The target is a helix-turn-helix domain protein from Methanothrix.

Target sequence: MSSDKKAETRWWDGAVGHRYALEVLQHPLRRRMLILIANGIKETDQIAMKLGLAAPLAEYHLQMLEKALVIEQAEGGWGITPTGELYLEHVEAKR

Starting antibody Fv, numbered sequentially along each chain: VH: QVQLQQSGPELVKPGASVKISCKASGYDITLRNMSWVKQRPGEGPEWIGRIFVLLDDTSSTGKFKDKATLTADKSSNTAYIHLSSLTSEDSAVYFCARQGSDGALLYWGQGTTLTVSS VL: DIQMTQSPASLSASVGEAVTITCRLSENVNSDLAWYQQKQGKSPQLLVYRASNLAEGVPSRFSGSGSGTQFSLKINSLQPEDFGTYYCQHTSRYPFTFGGGTKLEIK

Modelled complex:
């Protein structure tokens, strides 16, 4: 991923935000959702289908990921944020 | 550091098959789509297809549907392309490349030269 | 499949000059277009993603622009290391096809 003019649209406010994102991403299902979104499976219904989830449950987990600032609403569905990219590739995003 | 290390050059007879490997280090291959690209001498790259290892899901162009099979082995962190019924038209360099979230190919293997010769 | 037409097919320019390479597509890809540089015997290297964003480490003399069906890569103040072949690729929907290339030779 490039680091040039990629704006820091939303970033953690200190250690509290970082710890919250780590806690949210400890859930294996939410890690799988992040991976799907990072690879072009961005619509809630598609994510729910690929993971075998009822739509309300998928939405609940996606909202937790959004609150953790690792995904955001974008054209065509969910998009991974710069924070989400770092987490996906960083050691702290344990599997 | 993300690195993609491909298997060495291949010299094979027409009609044979070959399997080219792409070993990833620095990340888990289930995290990203992996593309495969063909490039004949003096020509531009040609996209073959991709594999999303997490879901064991592949897509390829119609041109390569019966020529190339994309697989992966999670335990060895390695992607593979299997090329069958080889002809001289298959002589090329084959690259693996990791897709970013935008689909662009930042990380490339070093390429594997395949020569199909009578 | 989206057809990709690069122009010019080849180009000669002197160090210090500016050049522009274009990529035209048969279908709208919004901003989902990447540019690559390839040196003889090497793997392609990403220069630009999503039409206008420079990849890490790419000199600021490179810039990408365009949207929809027409895109450009501009190189200001050419340097000797810019010799090579340049390719566009769309990343809108599979298959992610490439352009035919532009070979840049330094006079």
């Amino acid at each position: 991923m490039s680091s040039d003019k990629k704006a820091e649209t939303r970033w953690w406010d200190g250690a509290v935000g970082h710890r919250y994102a780590l806690e949210v991403l400890q859930h294996p299902l939410r890690r799988r959702m992040l991976i799907l979104i990072a690879n072009g499976i961005k619509e809630t219904d598609q994510i729910a289908m690929k993971l075998g989830l009822a739509a309300p449950l998928a939405e609940y987990h996606l909202q937790m990921l959004e609150k953790a600032l690792v995904i955001e609403q974008a054209e065509g569905g969910w998009g991974i944020t710069p924070t989400g990219e770092l987490y996906l590739e960083h050691v702290e995003a344990k599997r | 550091q993300v690195q993609l290390q491909q298997s060495g050059p291949e010299l094979v007879k027409p009609g044979a098959s070959v399997k080219i490997s792409c070993k990833a280090s620095g990340y888990d291959i289930t995290l990203r789509n992996m593309s495969w690209v063909k490039q004949r001498p003096g020509e531009g790259p040609e996209w073959i297809g991709r594999i999303f290892v997490l879901l064991d899901d592949t897509s390829s162009t119609g041109k390569f549907k019966d020529k190339a099979t994309l697989t992966a082995d999670k335990s060895s962190n390695t992607a593979y392309i299997h090329l069958s019924s080889l002809t001289s038209e298959d002589s090329a360099v084959y690259f693996c490349a990791r897709q970013g979230s935008d689909g662009a190919l930042l990380y490339w293997g070093q390429g594997t030269t395949l020569t199909v010769s009578s | 499949d989206i057809q990709m037409t690069q122009s010019p097919a080849s180009l000669s320019a002197s160090v210090g000059e500016a050049v522009t390479i274009t990529c035209r597509l048969s279908e709208n890809v919004n901003s989902d277009l990447a540019w690559y540089q390839q040196k003889q015997g090497k793997s392609p290297q990403l220069l630009v993603y999503r039409a206008s964003n420079l990849a890490e480490g790419v000199p600021s003399r490179f810039s990408g622009s365009g949207s929809g069906t027409q895109f450009s890569l501009k190189i200001n103040s050419l340097q000797p290391e810019d010799f090579g072949t340049y390719y566009c690729q769309h990343t809108s929907r599979y298959p992610f096809t490439f352009g035919g290339g532009t070979k840049l030779e330094i006079k």

All structures and effects on binding described here are computed predictions, not measurements.

## Variant 1: D57E

Once heavy-chain D57E is introduced, the antibody is predicted to become a tighter binder. Asp57, in CDR-H2, has no stable contact with the target, whereas Glu57 forms a salt bridge with target Lys50. Glutamate carries the same charge on a side chain one methylene longer, which probably supplies the missing reach. This variant becomes the best design so far.

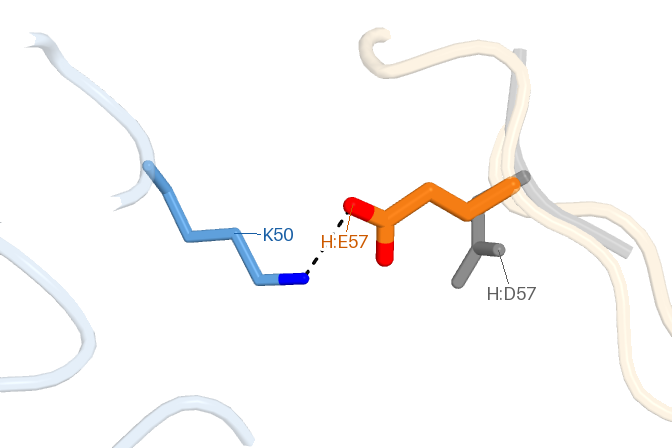
Heavy-chain D57E beside target Lys50, with the old side chain gray, the new one orange and target residues blue. Dashes in these pictures mark polar contacts in a single prediction; the text follows the consensus of the predictions, so the two can differ.

## Variant 2: R32K and S101N

Swap in heavy-chain R32K and S101N, and predicted binding ends up much weaker. Arg32, in CDR-H1, forms a salt bridge with target Glu85, while Ser101, in CDR-H3, hydrogen-bonds to that glutamate and to the backbone of target Ala38. The variant cannot be placed reliably on the target. Disturbing both partners of Glu85 may be the cause, but their effects cannot be separated. Neither substitution is kept.

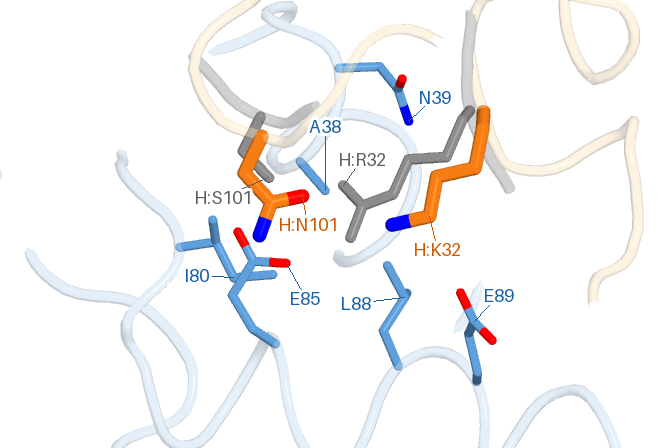
Heavy-chain R32K and S101N, laid onto the earlier design's pose, near target Ala38, Glu85 and Glu89.

## Variant 3: D28N

Judged against the best design so far, the heavy-chain D28N variant has a firmer predicted hold on the target. Asp28, in CDR-H1, rests against target Glu92, putting like charges together. Asn28 only grazes target Ala93 and Arg95, and heavy-chain Leu31 gains contact with Ala93. With so little new contact, relief of charge repulsion is a likely explanation. Asn28 is carried forward.

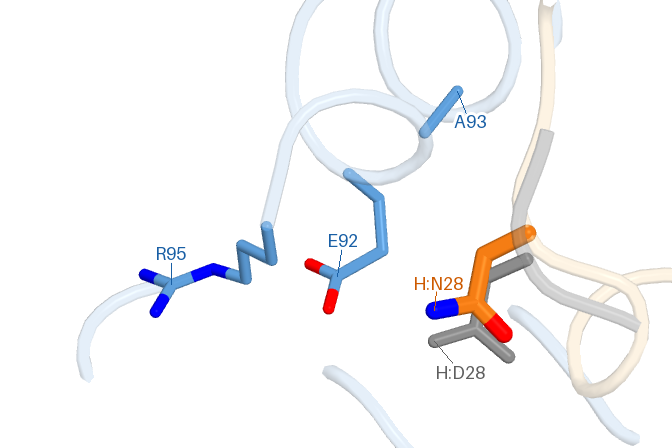
Heavy-chain D28N with target Glu92, Ala93 and Arg95.

## Variant 4: G103L

Heavy-chain G103L is a large predicted regression from the best design so far. Gly103, in CDR-H3, makes no lasting target contact. Leu103 presses against target Asn39, and the antibody shifts. Heavy-chain Asn33, Glu57 and Gln99 gain contacts, but Ser101 loses its hydrogen bonds to target Ala38 and Glu85. The added bulk seems to displace interactions worth more than those it creates, and Gly103 stays.

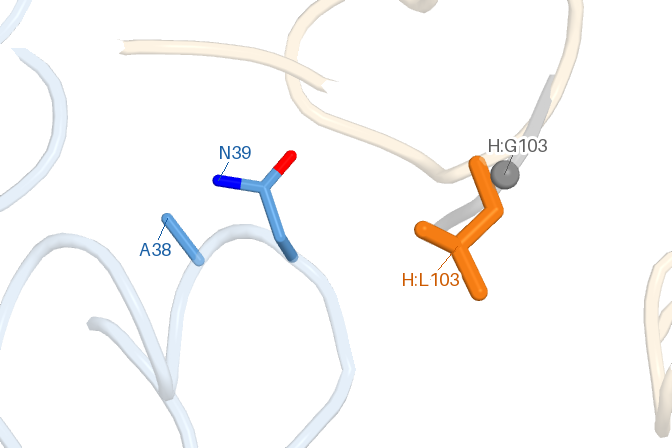
Heavy-chain G103L beside target Ala38 and Asn39.

## Variant 5: L31R and F52I

With heavy-chain L31R and F52I introduced, the antibody is expected to become a much weaker binder. Leu31 lies against target Ile35, Glu92 and Ala93. Arg31 trades Ala93 for Leu88 and adds a salt bridge with Glu92. In CDR-H2, Phe52 covers target Ile35, Leu36, Asn39 and Ile41, whereas the smaller Ile52 merely brushes Ile41. Heavy-chain Asn33 also loses a hydrogen bond to Asn39.

Losing the ring's broad packing plausibly outweighs the new salt bridge, although neither substitution is tested alone. Both are dropped.

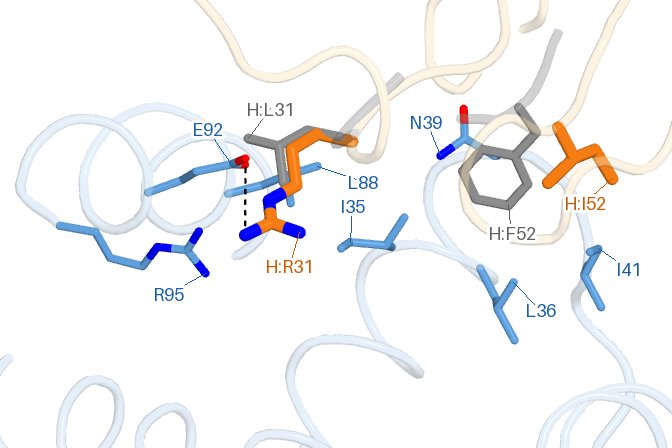
Heavy-chain L31R and F52I among target Ile35, Leu36, Asn39, Ile41, Leu88 and Glu92.

## Variant 6: N33Q

Swap in heavy-chain N33Q and the antibody ends up a weaker binder in the prediction. Asn33, in CDR-H1, hydrogen-bonds to target Asn39 through both backbone and side chain. Gln33 keeps the backbone bond, but its longer side chain leans on Asn39 and bonds to that residue's backbone instead.

Despite gains elsewhere, heavy-chain Arg32 and Arg98 lose their salt bridges with target Glu89, and Ser101 loses its bond to target Ala38. The extra length appears to unsettle the surrounding polar network, so Asn33 remains.

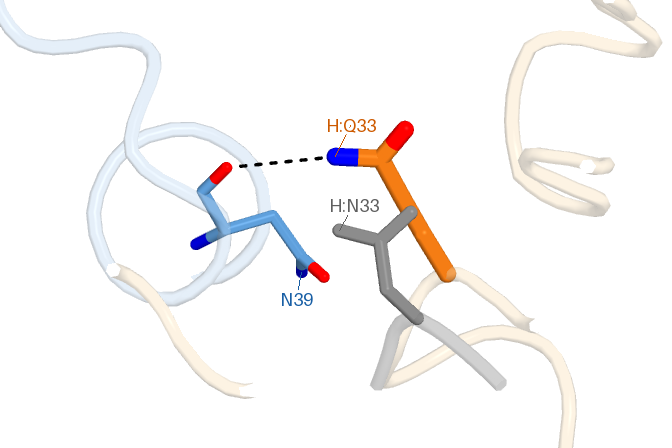
Heavy-chain N33Q facing target Asn39.

## Variant 7: N33S

Compared with the best design so far, the heavy-chain N33S variant's modelled hold is neither firmer nor looser. Like asparagine, serine hydrogen-bonds to target Asn39 through its backbone and side chain. A short polar group therefore seems sufficient here. With no gain, the substitution is not adopted.

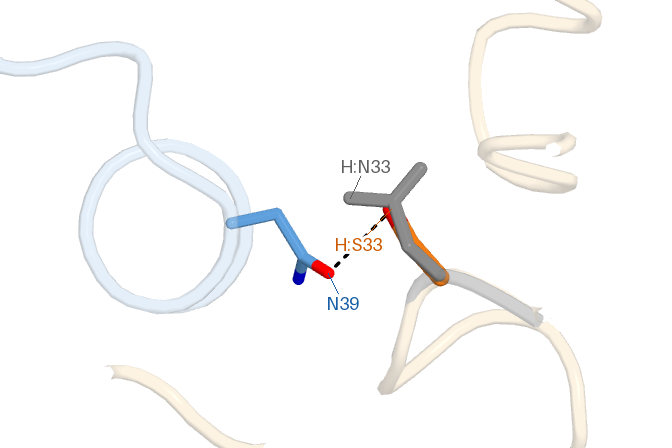
Heavy-chain N33S facing target Asn39.

## Variant 8: N28S

Heavy-chain N28S brings essentially no predicted change from the best design so far. Asn28 lightly touches target Ala93 and Arg95, and Ser28 skims only Ala93. Both are uncharged, consistent with the idea that removing aspartate's charge is what matters. Asn28 stays.

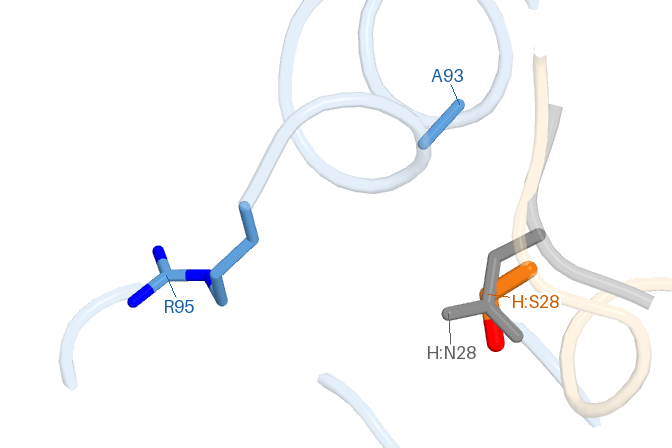
Heavy-chain N28S near target Ala93 and Arg95.

## Variant 9: S101V

Once heavy-chain S101V is introduced, predicted binding becomes much weaker. Ser101 sits against target Ala38 and hydrogen-bonds to its backbone and to target Glu85. Valine has no hydroxyl and simply rests against Glu85, leaving a nonpolar group beside a charge. Heavy-chain Arg32 gains a bond to the Ala38 backbone, apparently too little to compensate. Serine is retained.

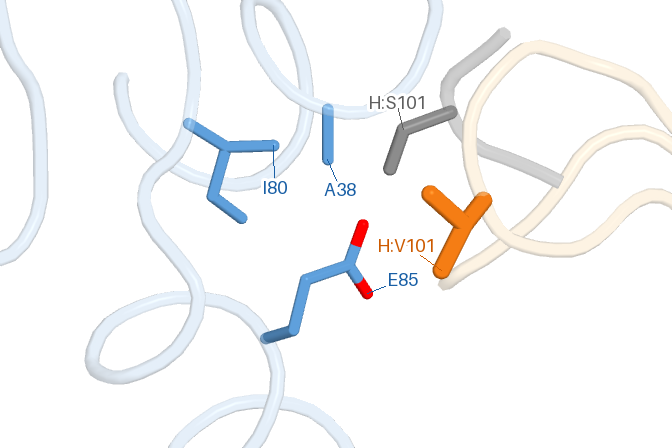
Heavy-chain S101V with target Ala38, Ile80 and Glu85.

## Variant 10: S101Y

Swap in heavy-chain S101Y and the antibody is again predicted to end up a far weaker binder. Tyr101 makes no consistent target contact, giving up serine's bonds to target Ala38 and Glu85. Tyrosine has a hydroxyl, but at the far end of a large ring, so this site appears to need one close to the backbone. Ser101 stays.

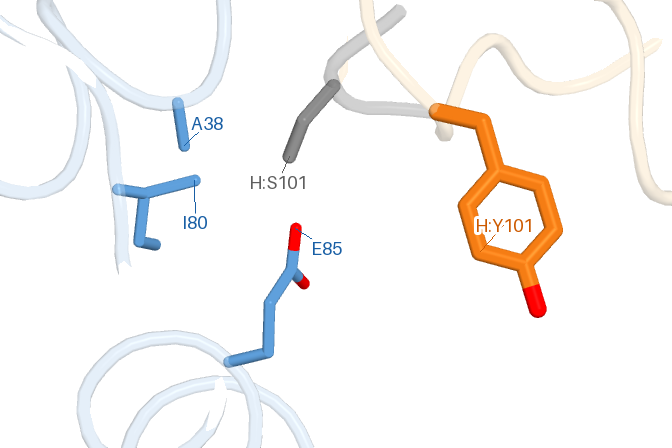
Heavy-chain S101Y with target Ala38, Ile80 and Glu85.

## Variant 11: L31I and N33H

Judged against the best design so far, the variant with heavy-chain L31I and N33H has a looser predicted hold. Ile31 preserves leucine's contacts and adds target Leu88. His33 keeps the backbone bond to target Asn39 but replaces the side-chain hydrogen bond with packing. Heavy-chain Asn28 and Arg32 gain bonds to the target backbone.

Histidine is the likelier culprit, since the longer glutamine also fares poorly at position 33, but the pairing leaves this uncertain. The variant is set aside.

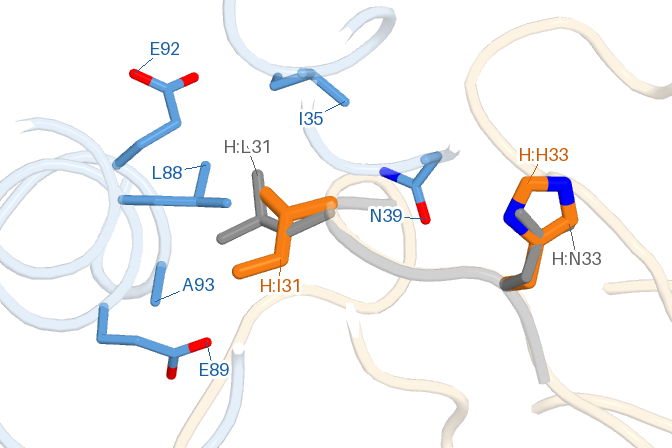
Heavy-chain L31I and N33H near target Ile35, Asn39, Leu88, Glu92 and Ala93.

## Variant 12: L31I and G100A

Heavy-chain L31I with G100A is a predicted improvement on the best design so far. Like leucine, Ile31 packs against target Ile35, Glu92 and Ala93, and its backbone bonds to target Asn39. In CDR-H3, Ala100 only grazes target Ala38, as glycine does.

The gains lie elsewhere. Heavy-chain Asn28 forms a backbone-to-backbone hydrogen bond with target Ala93, heavy-chain Arg32 bonds to the Ala38 backbone, and heavy-chain Leu54 meets target Arg32. Branched isoleucine and less flexible alanine may steady their loops, though neither can be credited alone. Both are carried forward.

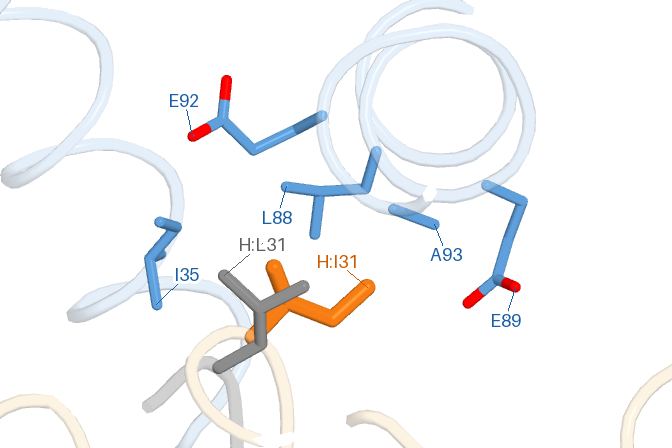
Heavy-chain L31I among target Ile35, Leu88, Glu92 and Ala93.

## Variant 13: N28V

With heavy-chain N28V introduced, the antibody is predicted to bind neither more tightly nor more weakly. Val28 keeps the backbone bond to target Ala93 but loses asparagine's hydrogen bond to the backbone of target Arg95, while heavy-chain Ile31 gains contact with target Leu88. The lost bond seems minor or easily offset. Asn28 remains.

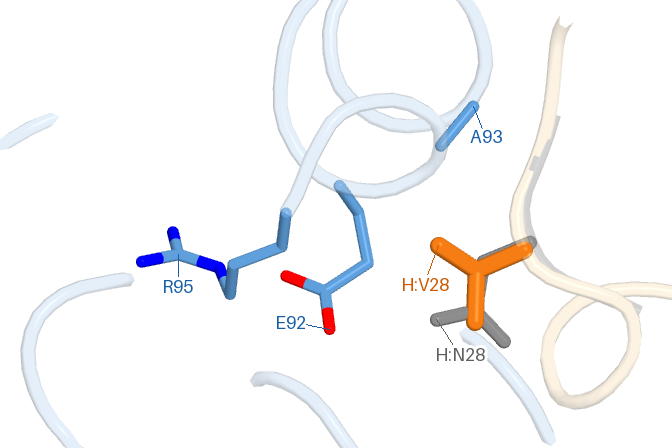
Heavy-chain N28V with target Glu92, Ala93 and Arg95.

## Variant 14: I31N and R32K

Swap in heavy-chain I31N and R32K, and expected binding ends up far weaker. Ile31 provides nonpolar packing against target Ile35 and Ala93, while Arg32 bonds to the target's Ala38 backbone and forms salt bridges with Glu85 and Glu89. No dependable bound structure emerges for the variant. Asparagine is more polar than isoleucine, and lysine lacks arginine's broad hydrogen-bonding group, so either could be responsible. Both are discarded.

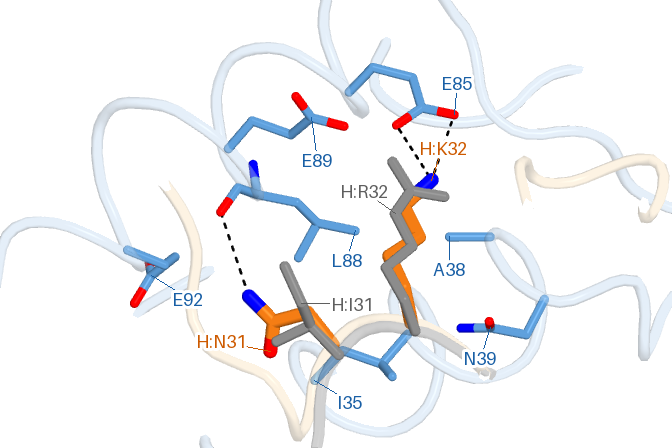
Heavy-chain I31N and R32K near target Ile35, Ala38, Glu85 and Glu89.

## Variant 15: N28I and L54N

Relative to the best design so far, the variant with heavy-chain N28I and L54N has about the same computed hold. Ile28 retains the backbone bond to target Ala93 and packs against Ala93 and Arg95, giving up the hydrogen bond to Arg95. In CDR-H2, Leu54 lies against target Arg32 and Ile35, whereas Asn54 hydrogen-bonds to that arginine and still contacts Ile35. Both positions may be tolerant, or the effects may cancel. Neither substitution is kept.

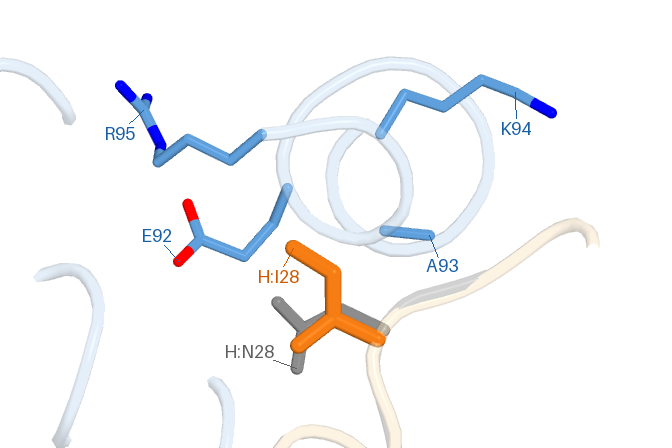
Heavy-chain N28I beside target Glu92, Ala93, Lys94 and Arg95.

## Variant 16: R32V

Heavy-chain R32V is a steep predicted regression from the best design so far. Short, uncharged valine cannot reproduce arginine's salt bridges with target Glu85 and Glu89 or its bond to the Ala38 backbone, and the variant finds no convincing position on the target. As a lone substitution, it supports a central role for heavy-chain Arg32, which stays.

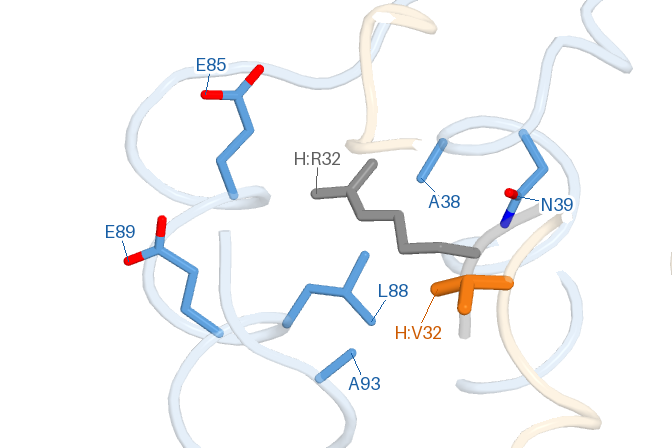
Heavy-chain R32V near target Ala38, Glu85 and Glu89.

## What the target wants

The best design overall is variant 12, which carries heavy-chain D28N, L31I, D57E and G100A. It is predicted to bind far better than the starting antibody, with a confidently modelled interface.

Final sequence: VH: QVQLQQSGPELVKPGASVKISCKASGYNITIRNMSWVKQRPGEGPEWIGRIFVLLDETSSTGKFKDKATLTADKSSNTAYIHLSSLTSEDSAVYFCARQASDGALLYWGQGTTLTVSS VL: DIQMTQSPASLSASVGEAVTITCRLSENVNSDLAWYQQKQGKSPQLLVYRASNLAEGVPSRFSGSGSGTQFSLKINSLQPEDFGTYYCQHTSRYPFTFGGGTKLEIK

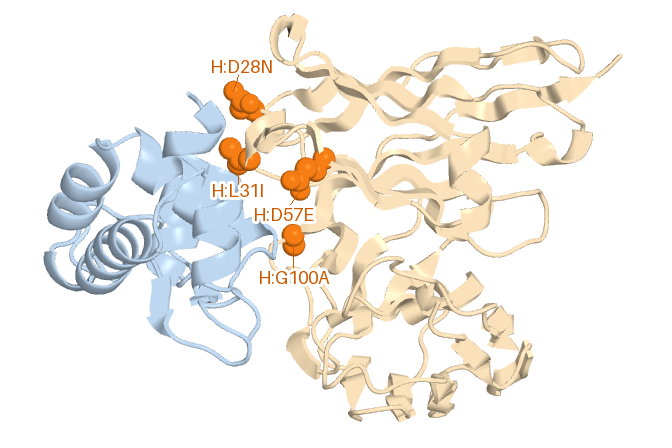
The final complex, with the target pale blue, the antibody pale orange and side chains that differ from the start as orange spheres.

The predictions favor an interface carried by the heavy-chain loops. Target Glu85 and Glu89 call for arginine at heavy-chain position 32, supported by Arg98 and the compact hydroxyl of Ser101. Target Asn39 suits a short polar partner at position 33, either asparagine or serine, and target Lys50 suits glutamate at position 57.

Around target Ile35, the favored designs keep isoleucine or leucine at heavy-chain position 31 and phenylalanine at 52, with Leu55 against target Leu36, although these preferences are not tested singly. Position 28 accepts varied uncharged side chains, and position 54 may accept polar as well as nonpolar ones.

On the heavy chain, the predictions argue against aspartate at 28, longer side chains at 33, bulk at 103, and replacing Arg32 or Ser101. New contacts do not appear to pay when they cost the polar network around target Ala38, Glu85 and Glu89.